Mutating a minibinder against a Streptomyces phosphopantetheine-binding protein

The surface covered by the binder lay mostly along a target helix, with a neighbouring short helix and loop at its edge. The target was a phosphopantetheine-binding protein from Streptomyces, possibly just one domain of it, and the binder was a helical miniprotein of 74 residues. Every structure and outcome here was computed from models of the complex, not measured.

Target sequence: MSEHTTEHTTGPATGPATGPATGPATGPATGHTSGPAGGPASGPTAPGPPVPGAEVFEAVRRSILEVVPEIPAEEITPEASMVDLGCNSVDRADVVTLVLEELDLSVPVAEFQGLPTIGALVATLSRHR

Starting binder: SEEIKRILRELIEILIELVQRVEEDGDEEAKEILKVVIHYIKQFIAIVEGDKDEDVRKLLLKLQILIFFAEQDI

Predicted starting complex, target first:
């Protein structure tokens, strides 16, 4: 609410302390925040046409948890990397195998080259649905 | 064919063991063996890839995916 001097905090911030950051509100007014918080994943509660990426993401998340149950479910995000989550080459092969089987997809194996994040994997799988 | 499925399962087990020696133990000898084994497994895949048995196709897919990820790390 109040800042160090009135101009600095809300915005979150407000008046930036000269600038923050908003976040809240006013301060820093121009978006340097990476994207809006609303991720593209609309909720799984979207009833009508499913959002293909959301369904694919959930299949990937389930497969990761099945292969490496030790991974906290909340760490499995589109920005995460299976390598950084602790999946070795065998684990990653198992995850991809399970997802392709669950989604009944045929994807050329080369399509999996250079996919650094789970979101990139989801995008690739979604293109082949 | 049941024999093809048995061979494919054995190849998957061999690959998994070799990959683990390379990735977890840093075994350089296993790394050279892995390269040779992958070469011969790819030849075997080419021989049997026309098999229409669903279990064979699933095992072939798993084997191909495992090779792909293993090759990324060699």

Each round mutated the best design so far, the incumbent. Numbered positions belong to the binder, and residues written like S89 belong to the target.

Round 1. The mutations were V to I at position 19, which rested on target V90, and F to W at position 69, which lay against S89, R92, A93 and V96. The pair was predicted to bind far more loosely than the incumbent. Tryptophan kept those neighbours, but isoleucine only grazed S89, and positions 65 and 68 lost T97 and F112 respectively. The larger ring may have pushed the binder's third helix out of place.

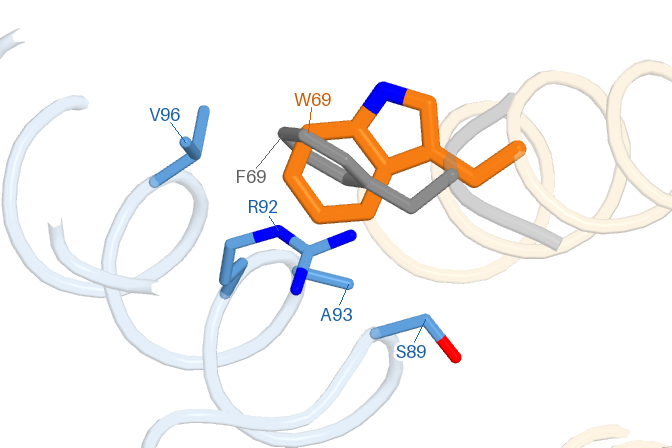
F to W at position 69 beside S89, R92, A93 and V96, with the old side chain gray, the new one orange and target residues blue. Each close-up shows one of several predicted models, with close polar atoms joined by dashes; the text counts only contacts that most of the models share.

Round 2. V to I at position 19, against target V90, was paired with A to R at position 46, which had no steady contact. Predicted affinity was preserved. Isoleucine packed on V90 and arginine found no partner, which suggested that tryptophan had caused the loss in round 1.

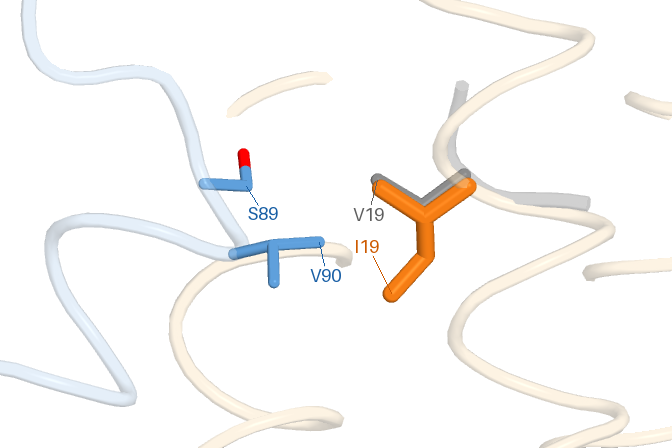
V to I at position 19, with target S89 and V90.

Round 3. Q to Y at position 72 replaced a glutamine that brushed target Q113 and G114. The modelled complex appeared less stable than the incumbent. Tyrosine did pack on Q113, so the contacts alone did not explain the loss.

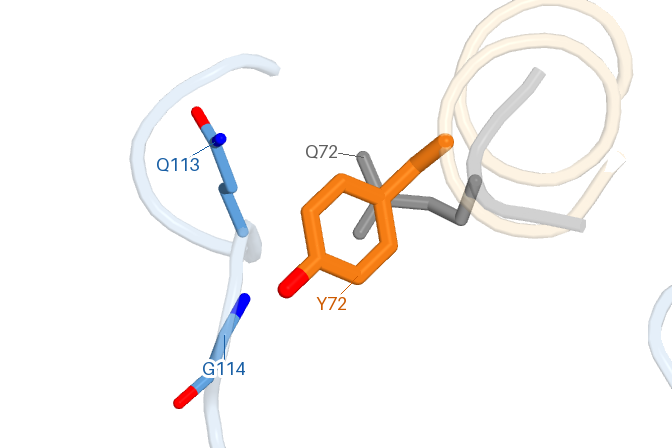
Q to Y at position 72, with target Q113 and G114.

Round 4. Q to I at position 72 changed the same glutamine beside the target loop. Binding was probably looser. Isoleucine made no lasting contact, and position 69 came off S89. This edge seemed a poor place for a greasy side chain.

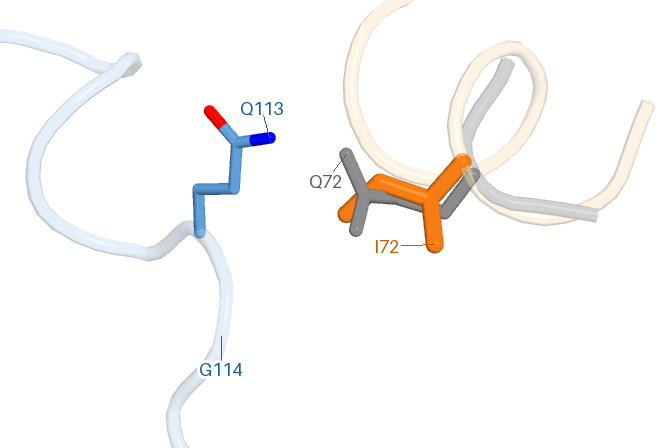
Q to I at position 72, with target Q113 and G114.

Round 5. I to A at position 16, which touched target V90, came with F to H at position 69, over S89, R92, A93 and V96. Predicted affinity fell steeply, and the binder could not be placed reliably. Both mutations removed hydrophobic surface, so either could have been responsible.

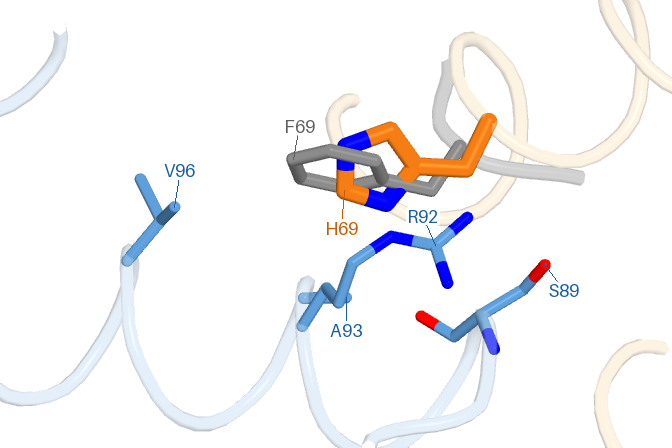
F to H at position 69, with target S89, R92, A93 and V96.

Round 6. I to L at position 65 altered a side chain seated on target A93, V96 and T97. The modelled complex appeared more stable, and this became the incumbent. Leucine kept those contacts and added V109 and F112. Branching farther from the backbone, it probably reached better across the hydrophobic patch between the target helices.

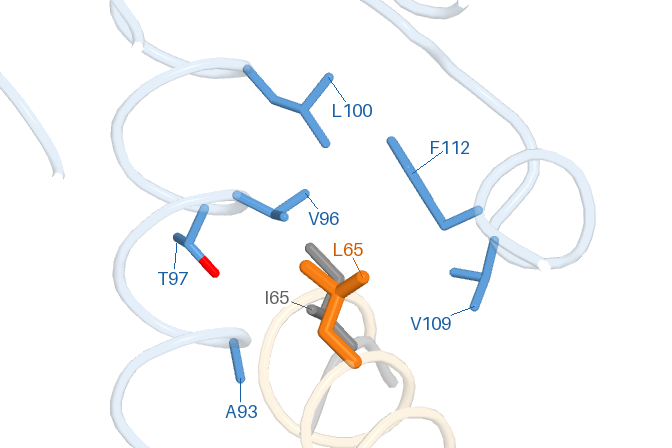
I to L at position 65, with target A93, V96, T97, L100, V109 and F112.

Round 7. F to L at position 68, against target V109, F112 and Q113, accompanied F to P at position 69, which had its usual packing and a backbone hydrogen bond to S89. Binding was predicted to be much looser. Leucine retained its neighbours and position 72 gained Q113, but proline held nothing. Position 19 left V90, and the aspartate at position 73 lost its hydrogen bond to S89 and salt bridge with R92. Proline probably distorted the helix as well as vacating the ring's site.

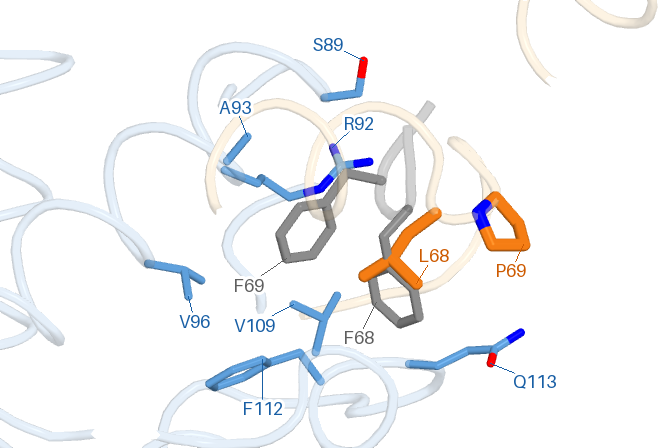
F to L at position 68 and F to P at position 69, with target S89, R92, A93, V96, V109, F112 and Q113.

Round 8. Q to E at position 72 replaced the glutamine skimming target F112, Q113 and G114. Computed affinity held level. Glutamate hydrogen-bonded to the G114 backbone, a bond perhaps too exposed to water to add much.

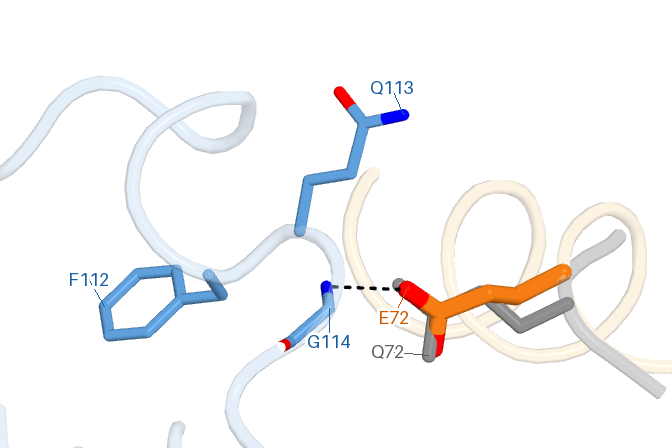
Q to E at position 72, with target F112, Q113 and G114.

Round 9. I to R at position 7, which had no steady contact, came with K to Y at position 62, which formed a salt bridge with target D94. The predicted complex appeared more stable, and both mutations were carried forward. Arginine found no partner, while tyrosine hydrogen-bonded to D94 and packed on A93, D94 and T97. Combining a polar bond with ring packing was the likelier source of the gain, though neither mutation was tried alone.

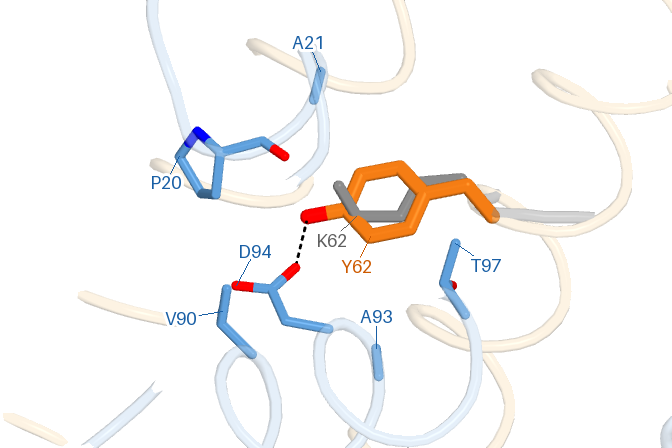
K to Y at position 62, with target V90, A93, D94 and T97, and the old binder laid onto the new pose.

Round 10. E to D at position 23, hydrogen-bonded to target S89 and its backbone, joined A to E at position 70, which grazed S89. Predicted binding was indistinguishable from the incumbent's. Aspartate bonded to N88 and the new glutamate to S89, while positions 69 and 73 lost their S89 bonds and position 65 lost T97. Gains and losses apparently cancelled.

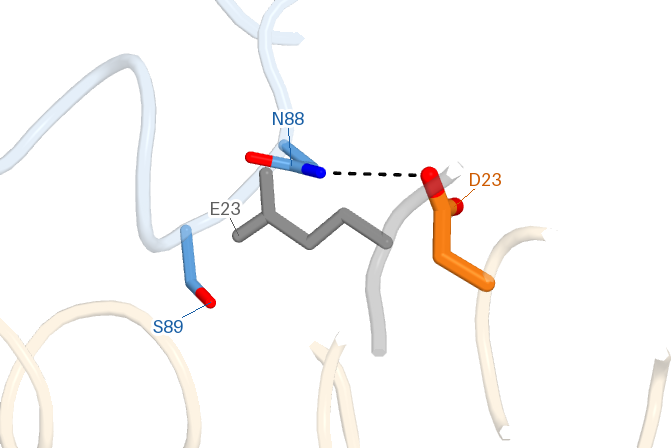
E to D at position 23, with target N88 and S89.

Round 11. E to R at position 13, without a steady partner, was combined with E to L at position 23, bonded to target S89. Modelled affinity stayed about the same. Arginine remained free, leucine only brushed N88 and S89, and position 69 lost its backbone bond. The glutamate's hydrogen bonds therefore looked dispensable.

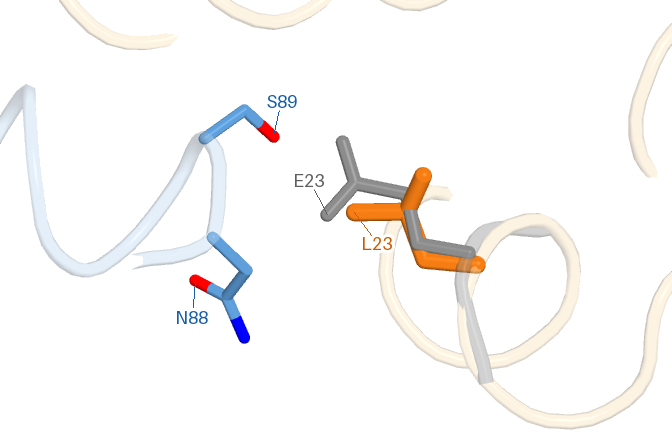
E to L at position 23, with target N88 and S89, and the old binder laid onto the new pose.

Round 12. E to D at position 13, free of the target, came with A to G at position 70, lightly touching S89. The computed complex appeared as stable as the incumbent. Neither site changed its contacts, consistent with both being peripheral.

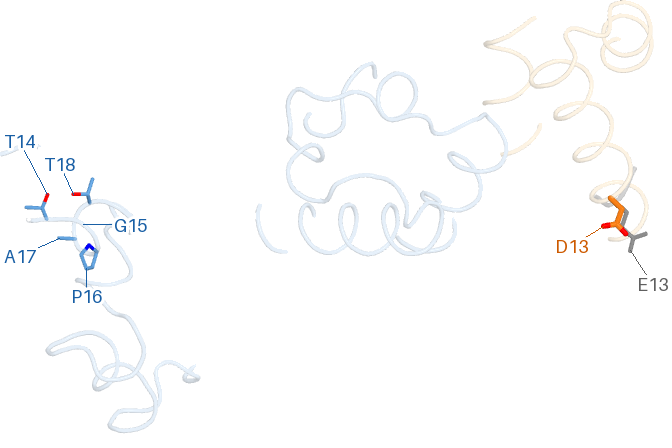
E to D at position 13, with target residues T14 to T18.

Round 13. E to K at position 13, which had no partner, accompanied F to I at position 69, on target S89, R92, A93 and V96. Binding was probably far looser. The binder shifted, isoleucine lost V96 and the backbone bond, and position 65 lost A93. Lysine touched T10 in the target's presumably flexible tail. Since position 13 had tolerated other changes, the missing ring was the likelier cause.

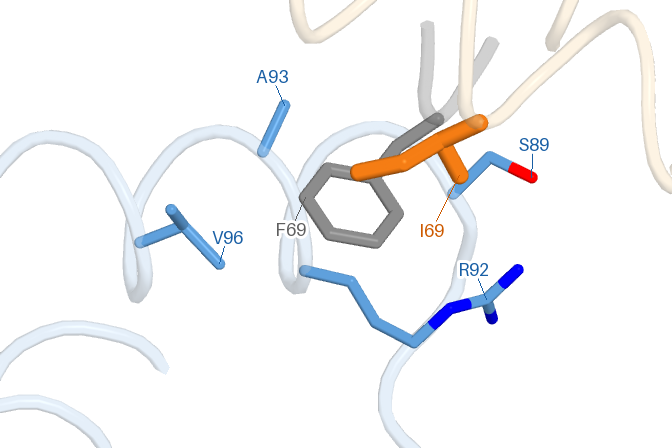
F to I at position 69, with target S89, R92, A93 and V96.

Round 14. E to Q at position 23, bonded to target S89, came with L to M at position 66, which packed on V90 and A93. Predicted affinity declined. Glutamine lay against N88, methionine kept only A93, and positions 69 and 73 lost their S89 bonds. Round 10 had absorbed similar polar losses, so suspicion fell on the lost V90 packing.

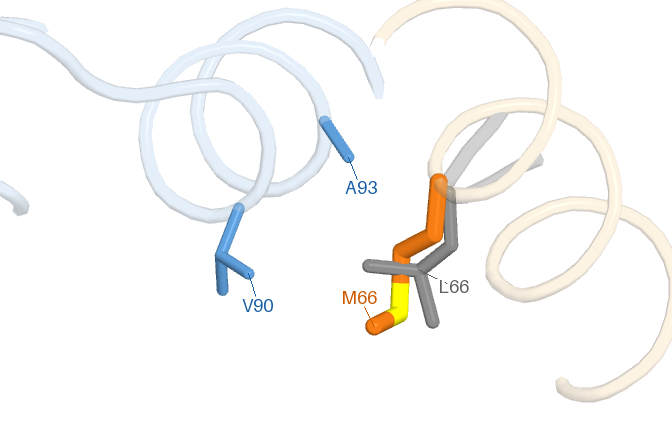
L to M at position 66, with target V90 and A93.

Round 15. Y to H at position 62 replaced the ring that lay on target A93, D94 and T97 and bonded to D94. The modelled complex appeared equally stable. Histidine kept the D94 bond and T97 packing, though positions 69 and 73 lost their S89 bonds. A smaller hydrogen-bonding ring seemed sufficient.

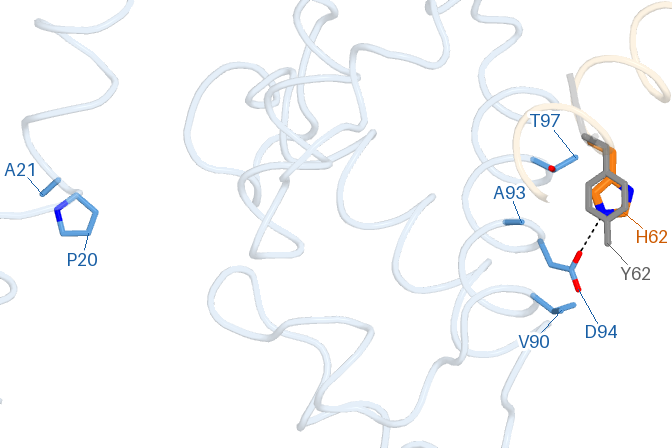
Y to H at position 62, with target V90, A93, D94 and T97.

Round 16. F to L at position 68, against target V109, F112 and Q113, was paired with F to Y at position 69, on S89, R92, A93 and V96. Binding was predicted to be tighter, making this the incumbent. The binder shifted, yet both sites kept their partners, including the backbone bond to S89. The contacts did not explain the gain, but leucine's acceptability here pointed to proline as the problem in round 7.

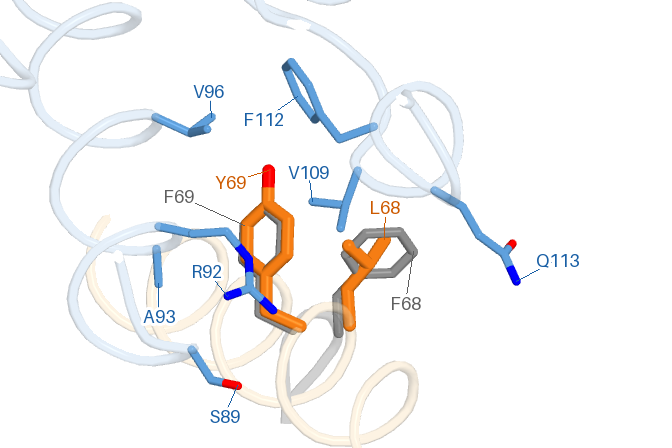
F to L at position 68 and F to Y at position 69, with target S89, R92, A93, V96, V109, F112 and Q113.

Round 17. V to I at position 19, now only grazing target S89 and V90, came with Y to F at position 69, over S89, R92, A93 and V96. Computed affinity was preserved. The binder shifted again, isoleucine packed on V90, phenylalanine kept tyrosine's contacts, and position 65 lost V109. The hydroxyl appeared inessential, unless isoleucine had compensated for it.

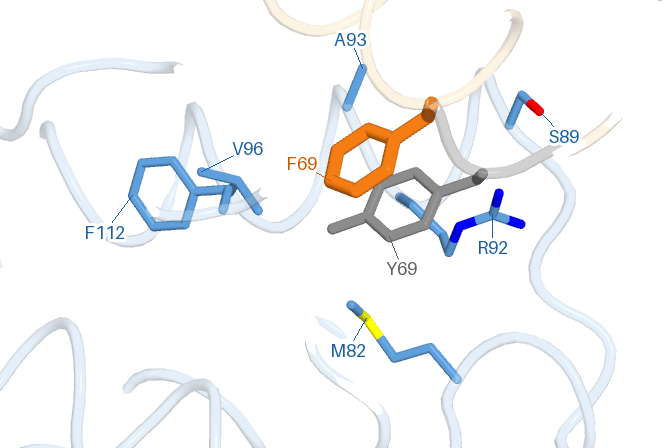
Y to F at position 69, with target M82, S89, R92, A93, V96 and F112.

The best design was that of round 16, with arginine at position 7, tyrosine at positions 62 and 69, and leucine at positions 65 and 68. It was predicted to bind far better than the start, through a confidently modelled interface.

Final binder: SEEIKRRLRELIEILIELVQRVEEDGDEEAKEILKVVIHYIKQFIAIVEGDKDEDVRKLLLYLQLLILYAEQDI

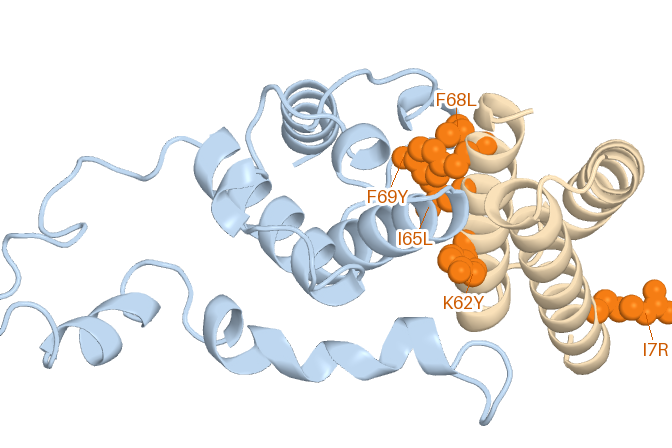
The whole final complex, with the target pale blue, the binder pale orange and side chains that differ from the start as orange spheres.

The predictions favored a binder whose third helix carried most of the interface. Position 69 called for phenylalanine or tyrosine over target S89, R92, A93 and V96. Leucine suited position 65, spanning A93, V96, V109 and F112, and position 68 beside it. Position 62 favored a ring able to hydrogen-bond to D94, either tyrosine or histidine. Isoleucine at position 16 and leucine at position 66 covered V90 and seemed worth keeping, as did the aspartate at position 73 that paired with R92, though none was tested alone. The polar bonds around S89 appeared more negotiable than the packing. The models argued against tyrosine or isoleucine at position 72, where glutamine or glutamate served, and most strongly against tryptophan, histidine, proline or isoleucine at position 69, although each of those came with another mutation.